# Nanobody edits against a CopY family repressor

An arginine projects from a helix of the target, a CopY family transcriptional repressor from Pseudomonadota, and meets both aromatic and acidic side chains of the starting nanobody. All structures here are predicted, and every verdict on binding is computed from them rather than measured.

Target sequence: MADTPQPSEAELELLKILWRDGPASAREIQARLPEGLAWAASTTRTVLERMRAKGLLNREEVHGVAVYAAAAGKTQVLGGVLRRLVRGVLEVDGPLPASAFSGSQVLNEAELEELTAVLNADLEKDR

Starting nanobody: QVQLQESGGGLVQAGGSLRLSCAASGTIFSLSEMGWYRQAPGKEREFVATIDPGGDPVYADSVKGRFTISRDNAKNTVYLQMNSLKPEDTAVYYCAVEALPRGLGGLVYIYWGQGTQVTVSS

Backbone model:
């Protein structure tokens, strides 16, 4: 499997907006930031550009306005993040149950099962 | 809480080199994405280079091959080595860190330094 770009925490917030709402301009993304984030518009633009440079999103112009779209699927990206956490930070051995992720407001139940299966298959192979 | 202190800016001739430093406190540095951004007069702030907690760098196309970002987790410091400087690199350079303040709630803040001037004369 090719190396999947790993989003930072700020980049993940923007990816969640794009996964939920589809392609959007920087202005639209700024307007949809979670309440409590007080990023200036310039901050949103710089984060979007570094995400494009990382390969996390694509940019195209629509009627003279830059529109950003997530470049990879939700489970692919989140799987990489969780694998790094589980193996690299927590050093967890063995498979994780699907219930470890219950209550997600980002993933539906089918996505949780897919993510868990992919993650546990990767952990088994790397043993 | 999070405090950033930048240093290393100055005046340099084209083709020269500078090394910027940014010391961070008040965050879990080894878990933080850190980076450098710049703003030239009359232009919007732009991404220059970032480095993730694992040490993997990302560069803007305009600096790739000339600039190197690195981090020293023991000193809570990120560096930007700038080689082969050009007049178009003239800007105020800002250090930034993504940090979670108290608690893990999914809220992330981006904290900015005060900026350090880099001037490249031709």
């Amino acid at each position: 499997m090719a190396d999947t770009p790993q989003p930072s925490e700020a980049e993940l917030e923007l990816l969640k907006i794009l996964w939920r709402d589809g392609p959007a301009s920087a202005r639209e993304i700024q307007a949809r930031l979670p309440e409590g984030l007080a990023w200036a518009a310039s901050t949103t633009r710089t984060v979007l550009e570094r995400m494009r440079a990382k390969g996390l999103l694509n940019r195209e112009e629509v009627h003279g306005v830059a529109v950003y779209a997530a470049a990879a699927g939700k489970t692919q990206v989140l799987g990489g993040v969780l694998r790094r956490l589980v193996r690299g930070v927590l050093e967890v051995d063995g498979p994780l149950p699907a219930s470890a992720f219950s209550g997600s407001q980002v993933l539906n139940e089918a996505e949780l099962e897919e993510l868990t299966a992919v993650l546990n298959a990767d952990l088994e192979k790397d043993r | 809480q999070v405090q950033l202190q930048e240093s290393g800016g100055g005046l340099v001739q084209a083709g020269g080199s500078l090394r910027l430093s940014c010391a961070a406190s008040g965050t879990i540095f080894s878990l933080s994405e850190m980076g450098w951004y710049r703003q030239a007069p009359g232009k919007e702030r732009e991404f220059v280079a970032t480095i993730d907690p694992g040490g993997d760098p990302v560069y803007a196309d305009s600096v790739k091959g000339r600039f190197t970002i690195s981090r020293d987790n023991a000193k809570n410091t990120v560096y930007l080595q700038m080689n082969s400087l050009k007049p178009e690199d003239t800007a105020v350079y800002y250090c930034a860190v993504e940090a979670l303040p108290r608690g893990l709630g999914g809220l992330v803040y981006i904290y900015w330094g005060q900026g350090t001037q880099v001037t490249v004369s031709s």

Numbering is sequential along each chain, with no antibody scheme applied. The arginine is target Arg50, which shares its helix with Thr46, Ala53 and Lys54. Nearby lies an acidic stretch of the target, from Ser8 to Glu11. Each mutant is built on the current lead, initially the starting nanobody, and compared with it.

## Glu33→Asn/Val58→Asp/Glu98→His/Leu100→Tyr

Binder Glu33 in CDR1 forms a salt bridge with target Lys54, and Val58 in CDR2 rests against Ala53 and Lys54. In CDR3, Glu98 pairs with target Arg50 and Leu100 lies against Glu9. The mutant is predicted to bind far worse and is dropped. It has no reliable bound position. Removing acids that face basic residues is a plausible cause, but the four edits cannot be separated here.

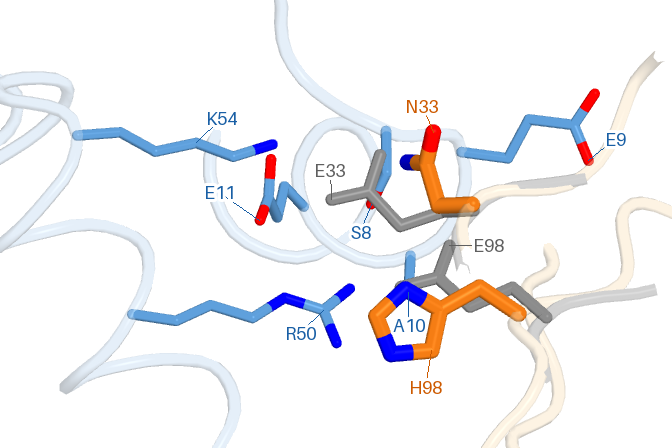
Glu98→His and Glu33→Asn overlaid on the earlier pose near target Ser8, Arg50 and Lys54, with old side chains gray, new ones orange and target residues blue. These views use one predicted model apiece and draw its polar contacts as dashes; only those that persist from model to model count as bonds in the text.

## Pro53→Val/Val58→Ser

In CDR2, Pro53 has no consistent partner, while Val58 touches target Ala53 and Lys54. The modelled interface improves, and this mutant becomes the current lead. Val53 grazes target Gln6, and Ser58 keeps the valine's partners. Binder Thr50 gains target Lys54 and binder Asp61 pairs with target Arg52, while some packing against target Thr43 and Thr46 disappears. The nanobody may be settling toward its CDR2 side, through either edit or both.

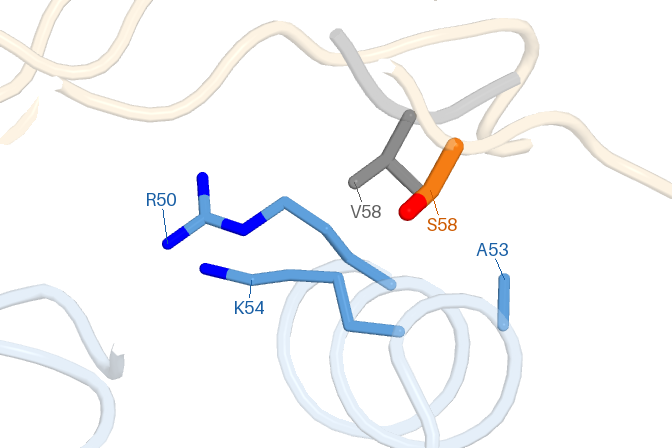
Val58→Ser beside target Arg50, Ala53 and Lys54.

## Glu98→His

Binder Glu98 sits near the like charge of target Glu11, but bridges to Arg50 and hydrogen-bonds to Ser8 and the Ala10 backbone. With histidine there, predicted binding is far weaker, so the glutamate stays. No dependable pose emerges. A mostly neutral ring probably cannot replace a carboxylate that serves both arginine and serine, and this edit could be enough to explain the first mutant's decline.

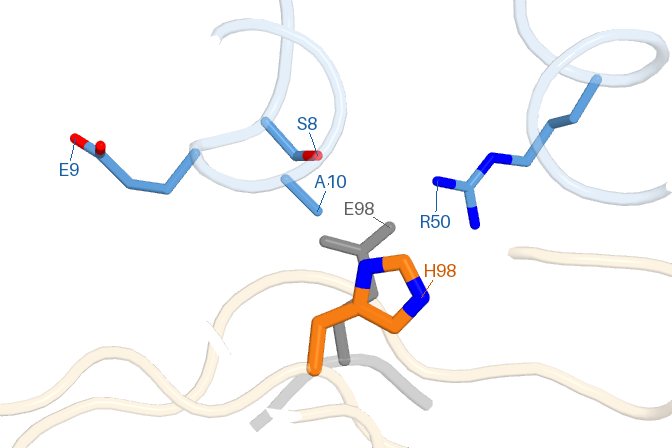
Glu98→His with target Ser8, Glu9, Ala10 and Arg50.

## Tyr59→Phe/Val108→Tyr

Tyr59 in CDR2 only brushes target Ala53, and Val108 in CDR3 lies against target Glu9 and Ala10. Predicted binding is essentially unchanged, and neither edit is kept. Phe59 remains marginal, while Tyr108 touches Glu9 alone. The larger ring seems to find no extra surface worth covering.

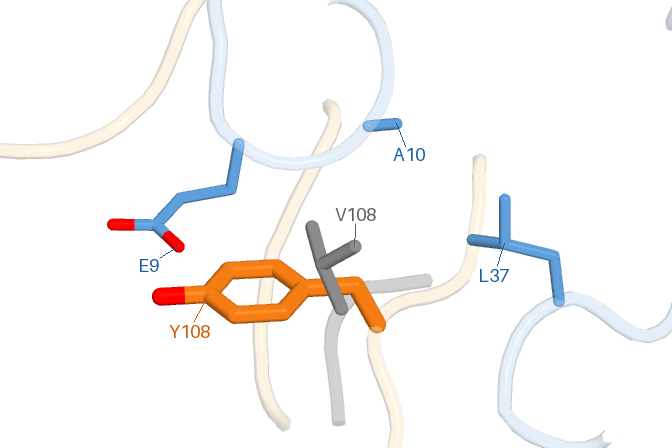
Val108→Tyr near target Glu9, Ala10 and Leu37.

## Gly54→Leu

Gly54 in CDR2 makes glancing contact with target Gln6. The modelled interface holds level, leaving the current lead in place. Leu54 reaches target Arg84, binder Asp52 pairs with that arginine, and contacts with target Thr43 return. However, the salt bridges from binder Glu33 to target Arg50 and from binder Asp61 to target Arg52 vanish, as does Ser58's contact with target Ala53. Gains and losses appear to cancel.

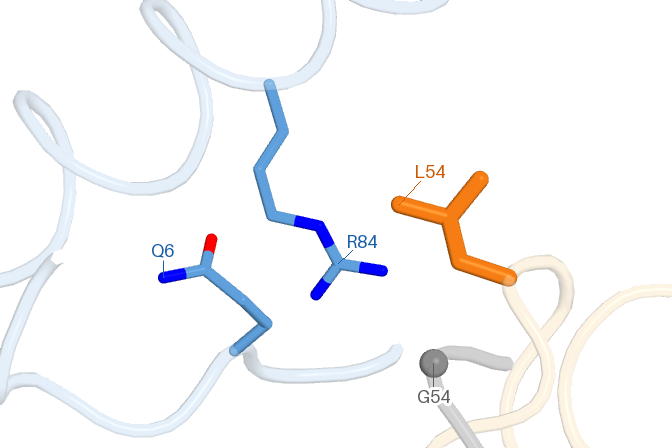
Gly54→Leu with target Gln6 and Arg84.

## Ser58→Tyr

Binder Ser58 sits against target Ala53 and Lys54. The tyrosine mutant is predicted to bind more tightly and becomes the current lead. Tyr58 keeps the same partners, while binder Glu33 now presses against target Arg50 and binder Val53 against target Gln6. A broad ring can cover the hydrocarbon part of a lysine, which may steady the neighbouring contacts too.

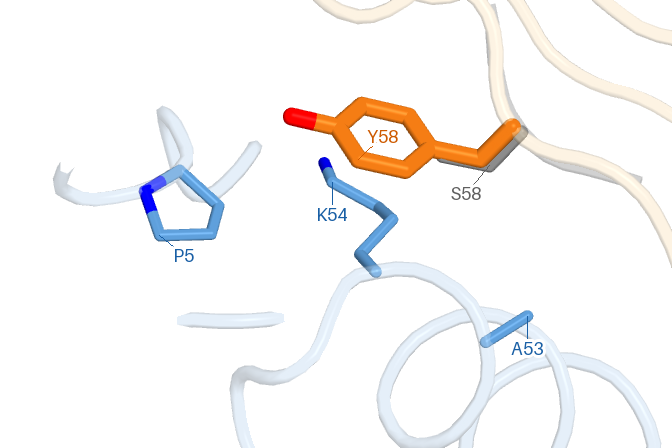
Ser58→Tyr beside target Pro5, Ala53 and Lys54.

## Glu33→Arg/Leu100→Gly

Binder Glu33 now forms salt bridges with target Arg50 and Lys54, touches Ser8 and lies near Glu11. Binder Leu100 only skims target Glu9. The modelled interface deteriorates sharply, and both edits are discarded. The mutant finds no convincing placement. Arginine might suit Glu11, but repulsion from Arg50 and Lys54 probably dominates. The glycine could also loosen CDR3.

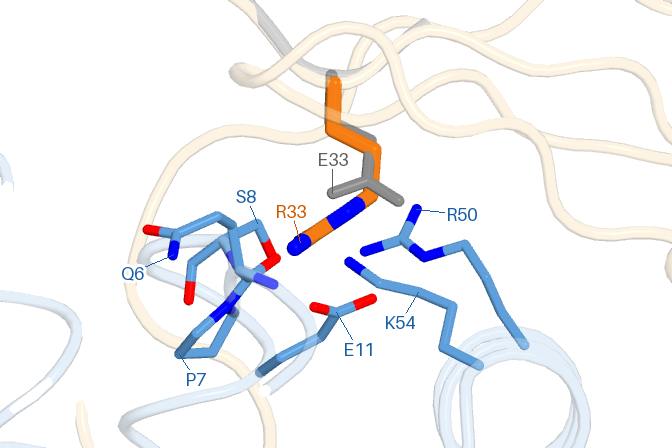
Glu33→Arg overlaid on the earlier pose, with target Ser8, Glu11, Arg50 and Lys54.

## Thr50→Ile

Thr50 in CDR2 nestles against target Arg50 and Lys54. This mutant is predicted to bind worse, so threonine is retained. Ile50 touches only Lys54, and packing is also lost between binder Glu33 and target Arg50 and between binder Val53 and target Gln6. A larger, nonpolar side chain may crowd this charged cluster.

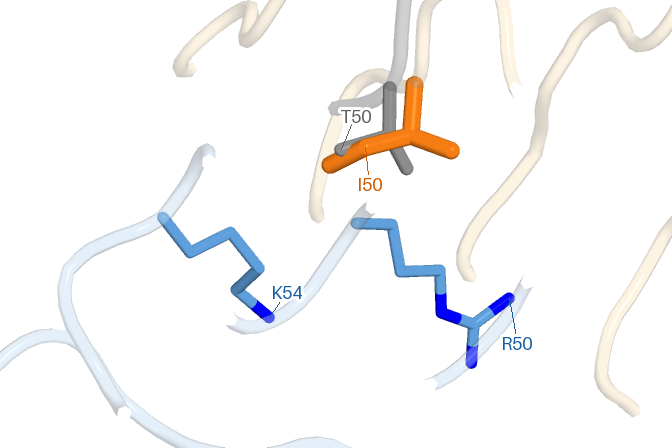
Thr50→Ile with target Arg50 and Lys54.

## Leu100→Tyr

Binder Leu100 is at the limit of contact with target Glu9. Tyrosine makes no appreciable difference to predicted binding and is not adopted. It settles against Glu9, and binder Arg45 regains target Thr46, but these contacts apparently add little. The same edit was therefore probably not the first mutant's main problem.

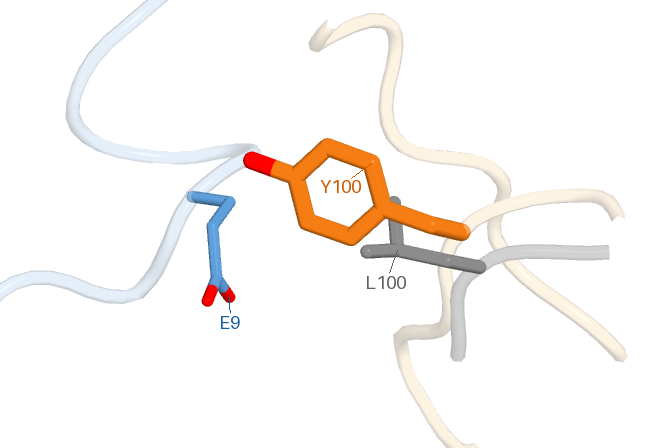
Leu100→Tyr beside target Glu9.

## Glu98→Asp/Leu100→Trp/Leu107→Tyr/Val108→Leu

All four positions are in CDR3. Glu98 engages target Ser8, Arg50 and the Ala10 backbone, and Leu100 grazes Glu9. Leu107 meets target Gly36, while Val108 covers Glu9 and Ala10. Together the edits are predicted to give tighter binding, and all pass into the current lead.

Asp98 keeps Ser8 and Arg50, gives up the backbone bond and no longer lies close to target Glu11. Trp100 spans target Glu9 and Leu85. Tyr107 and Leu108 have no lasting contacts, and binder Glu33 leaves Ser8. Less repulsion with the shorter acid and new hydrophobic contact from the indole are both plausible reasons, though neither is isolated.

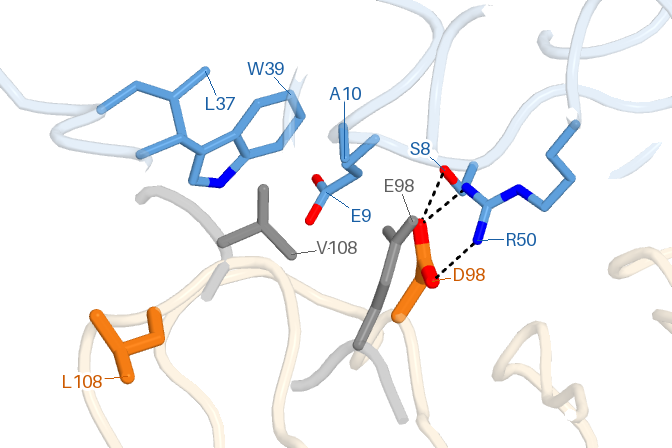
Glu98→Asp and Val108→Leu with target Ser8, Glu9, Ala10, Leu37, Trp39 and Arg50.

## Leu31→Met/Asp52→Pro

Leu31 in CDR1 touches target Val89. Asp52 in CDR2 lies against target Gln6 and hydrogen-bonds to its backbone. The mutant is predicted to bind much more weakly and is set aside. Met31 has no stable partner, Pro52 merely brushes target Lys54, and binder Val53 also loses Gln6. Proline lacks a polar side chain and restricts the backbone, so it may disrupt the loop's hold, although losing Val89 could matter as well.

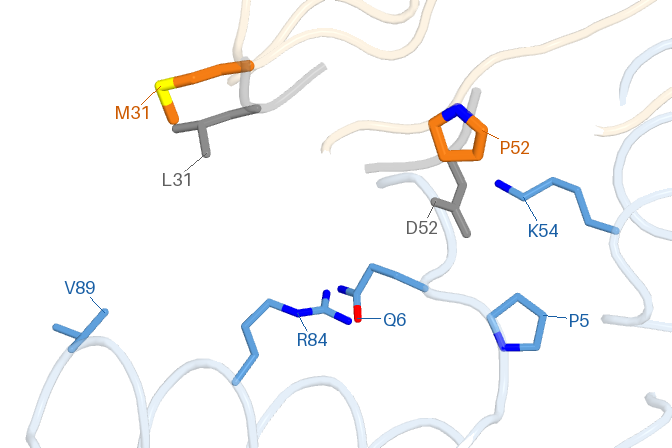
Asp52→Pro and Leu31→Met with target Gln6, Lys54, Arg84 and Val89.

## Leu31→Asp/Asp52→Phe/Val53→Gly/Asp98→Glu

Binder Leu31 and Asp52 hold target Val89 and Gln6 respectively, Val53 touches target Gln6 and Arg84, and Asp98 engages target Ser8 and Arg50. A large deterioration in the modelled interface follows, and the current lead stands. Asp31 and Gly53 fall out of contact. Phe52 rests on Gln6 and Ser8 without the backbone hydrogen bond. Since Glu98 preserves the bonds to Ser8 and Arg50, the CDR1 and CDR2 edits are the likelier cause.

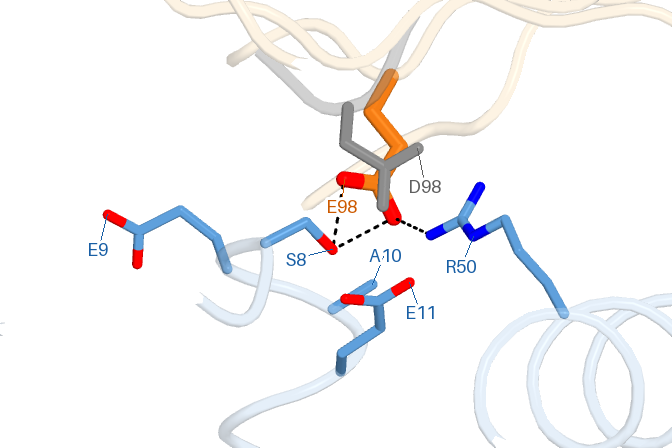
Asp98→Glu with target Ser8, Glu11 and Arg50.

## Leu104→Arg

Leu104 in CDR3 has no regular contact with the target. Predicted binding stays about the same, and the edit is not carried forward. Arg104 finds no partner either, which probably explains why an added charge is tolerated here.

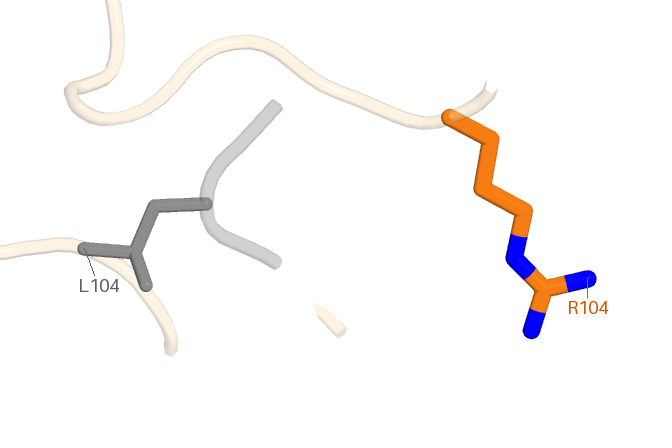
Leu104→Arg, with the old binder overlaid on the new pose and no target residue near enough to draw.

## Ala99→Arg

Ala99 in CDR3 lightly touches target Glu9. The mutant is predicted to bind about as well as the current lead, which keeps its alanine. Despite the nearby acid, Arg99 forms no persistent contact. Opposite charges need suitable geometry to pair, and this position may not offer it.

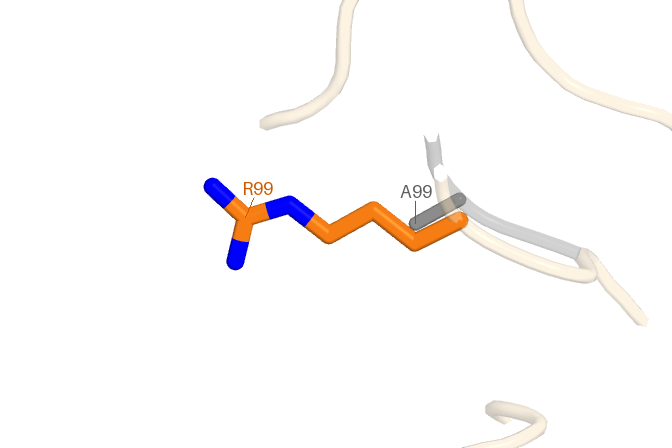
Ala99→Arg, with no target residue close enough to show.

## Tyr58→Ile

Binder Tyr58 lies against target Lys54. With isoleucine, the nanobody is predicted to bind far worse, so tyrosine remains. Ile58 touches both Ala53 and Lys54 of the target, yet binder Thr50 loses Lys54 and binder Asp52 loses its packing and hydrogen bond with target Gln6. The ring may help position CDR2 as a whole, which would also fit its advantage over serine.

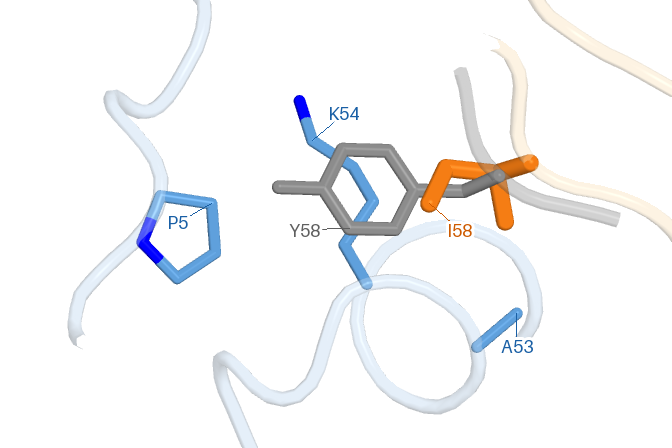
Tyr58→Ile beside target Pro5, Ala53 and Lys54.

## Tyr59→Phe

Binder Tyr59 just reaches target Ala53. Removing its hydroxyl leaves the modelled interface comparable, and the edit is not retained. Phe59 makes the same faint contact, suggesting, as the earlier paired edit does, that the hydroxyl contributes little.

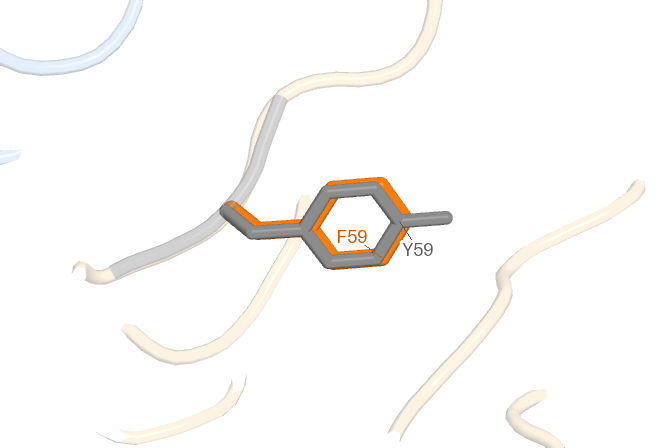
Tyr59→Phe, with no target residue within drawing range.

## Ile110→Pro

Ile110 in CDR3 sits against target Ala10 and Trp39. The mutant is predicted to bind more weakly, and isoleucine is kept. Pro110 contacts target Thr43 instead. The exchange probably sacrifices useful hydrophobic packing, and proline may also distort the base of the loop.

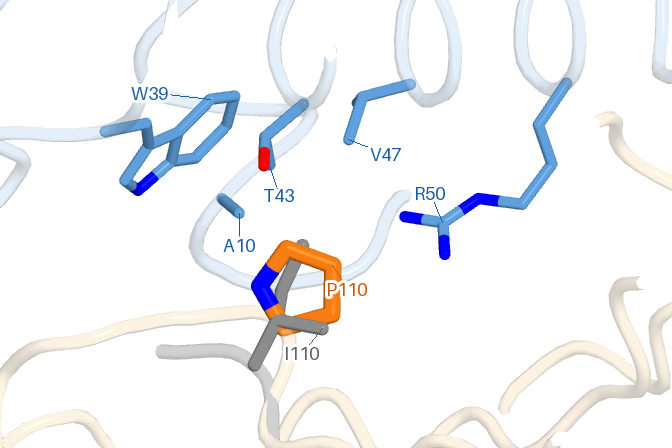
Ile110→Pro with target Ala10, Trp39 and Thr43.

## The resulting design

The best design overall carries Pro53→Val/Val58→Tyr/Glu98→Asp/Leu100→Trp/Leu107→Tyr/Val108→Leu. It is predicted to bind far better than the starting nanobody, with moderate confidence in the modelled interface.

Final sequence: QVQLQESGGGLVQAGGSLRLSCAASGTIFSLSEMGWYRQAPGKEREFVATIDVGGDPYYADSVKGRFTISRDNAKNTVYLQMNSLKPEDTAVYYCAVDAWPRGLGGYLYIYWGQGTQVTVSS

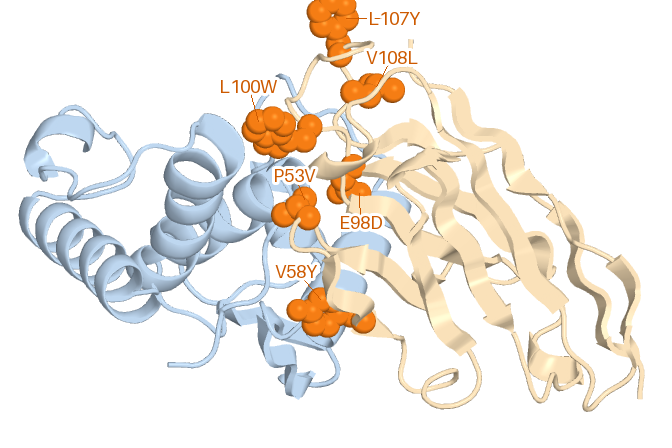
The whole final complex, with the target pale blue, the binder pale orange and side chains that differ from the start as orange spheres.

## What this target wants from a binder

The predictions favor acidic side chains facing target Arg50 and Lys54. Binder Glu33 pairs with both, while an acid at position 98 links Arg50 to target Ser8. Either glutamate or aspartate makes that link, and aspartate's possible advantage is not tested alone. Around these charges, the models prefer a small, polar threonine over isoleucine at binder position 50, and tyrosine over serine or isoleucine at 58. Framework Tyr37 and Phe47 also contact Arg50, though no edit probes them.

Further out, the favored arrangement has binder Asp52 bonded to the backbone of target Gln6, with Val53 alongside. Hydrophobic binder residues complete it: Leu31 on target Val89, Trp100 on target Glu9 and Leu85, and Ile110 on target Ala10 and Trp39. Support for Leu31, Asp52, Val53 and Trp100 comes only from combined edits.

The predictions argue against losing the acid at 98 or placing proline at 110 and, less directly, against a positive charge at 33 or stripping the contacts at 31 and 52. The substitutions tried at binder positions 54, 59, 99 and 104 leave predicted binding about level, so these look more tolerant than the residues surrounding target Arg50 and Lys54.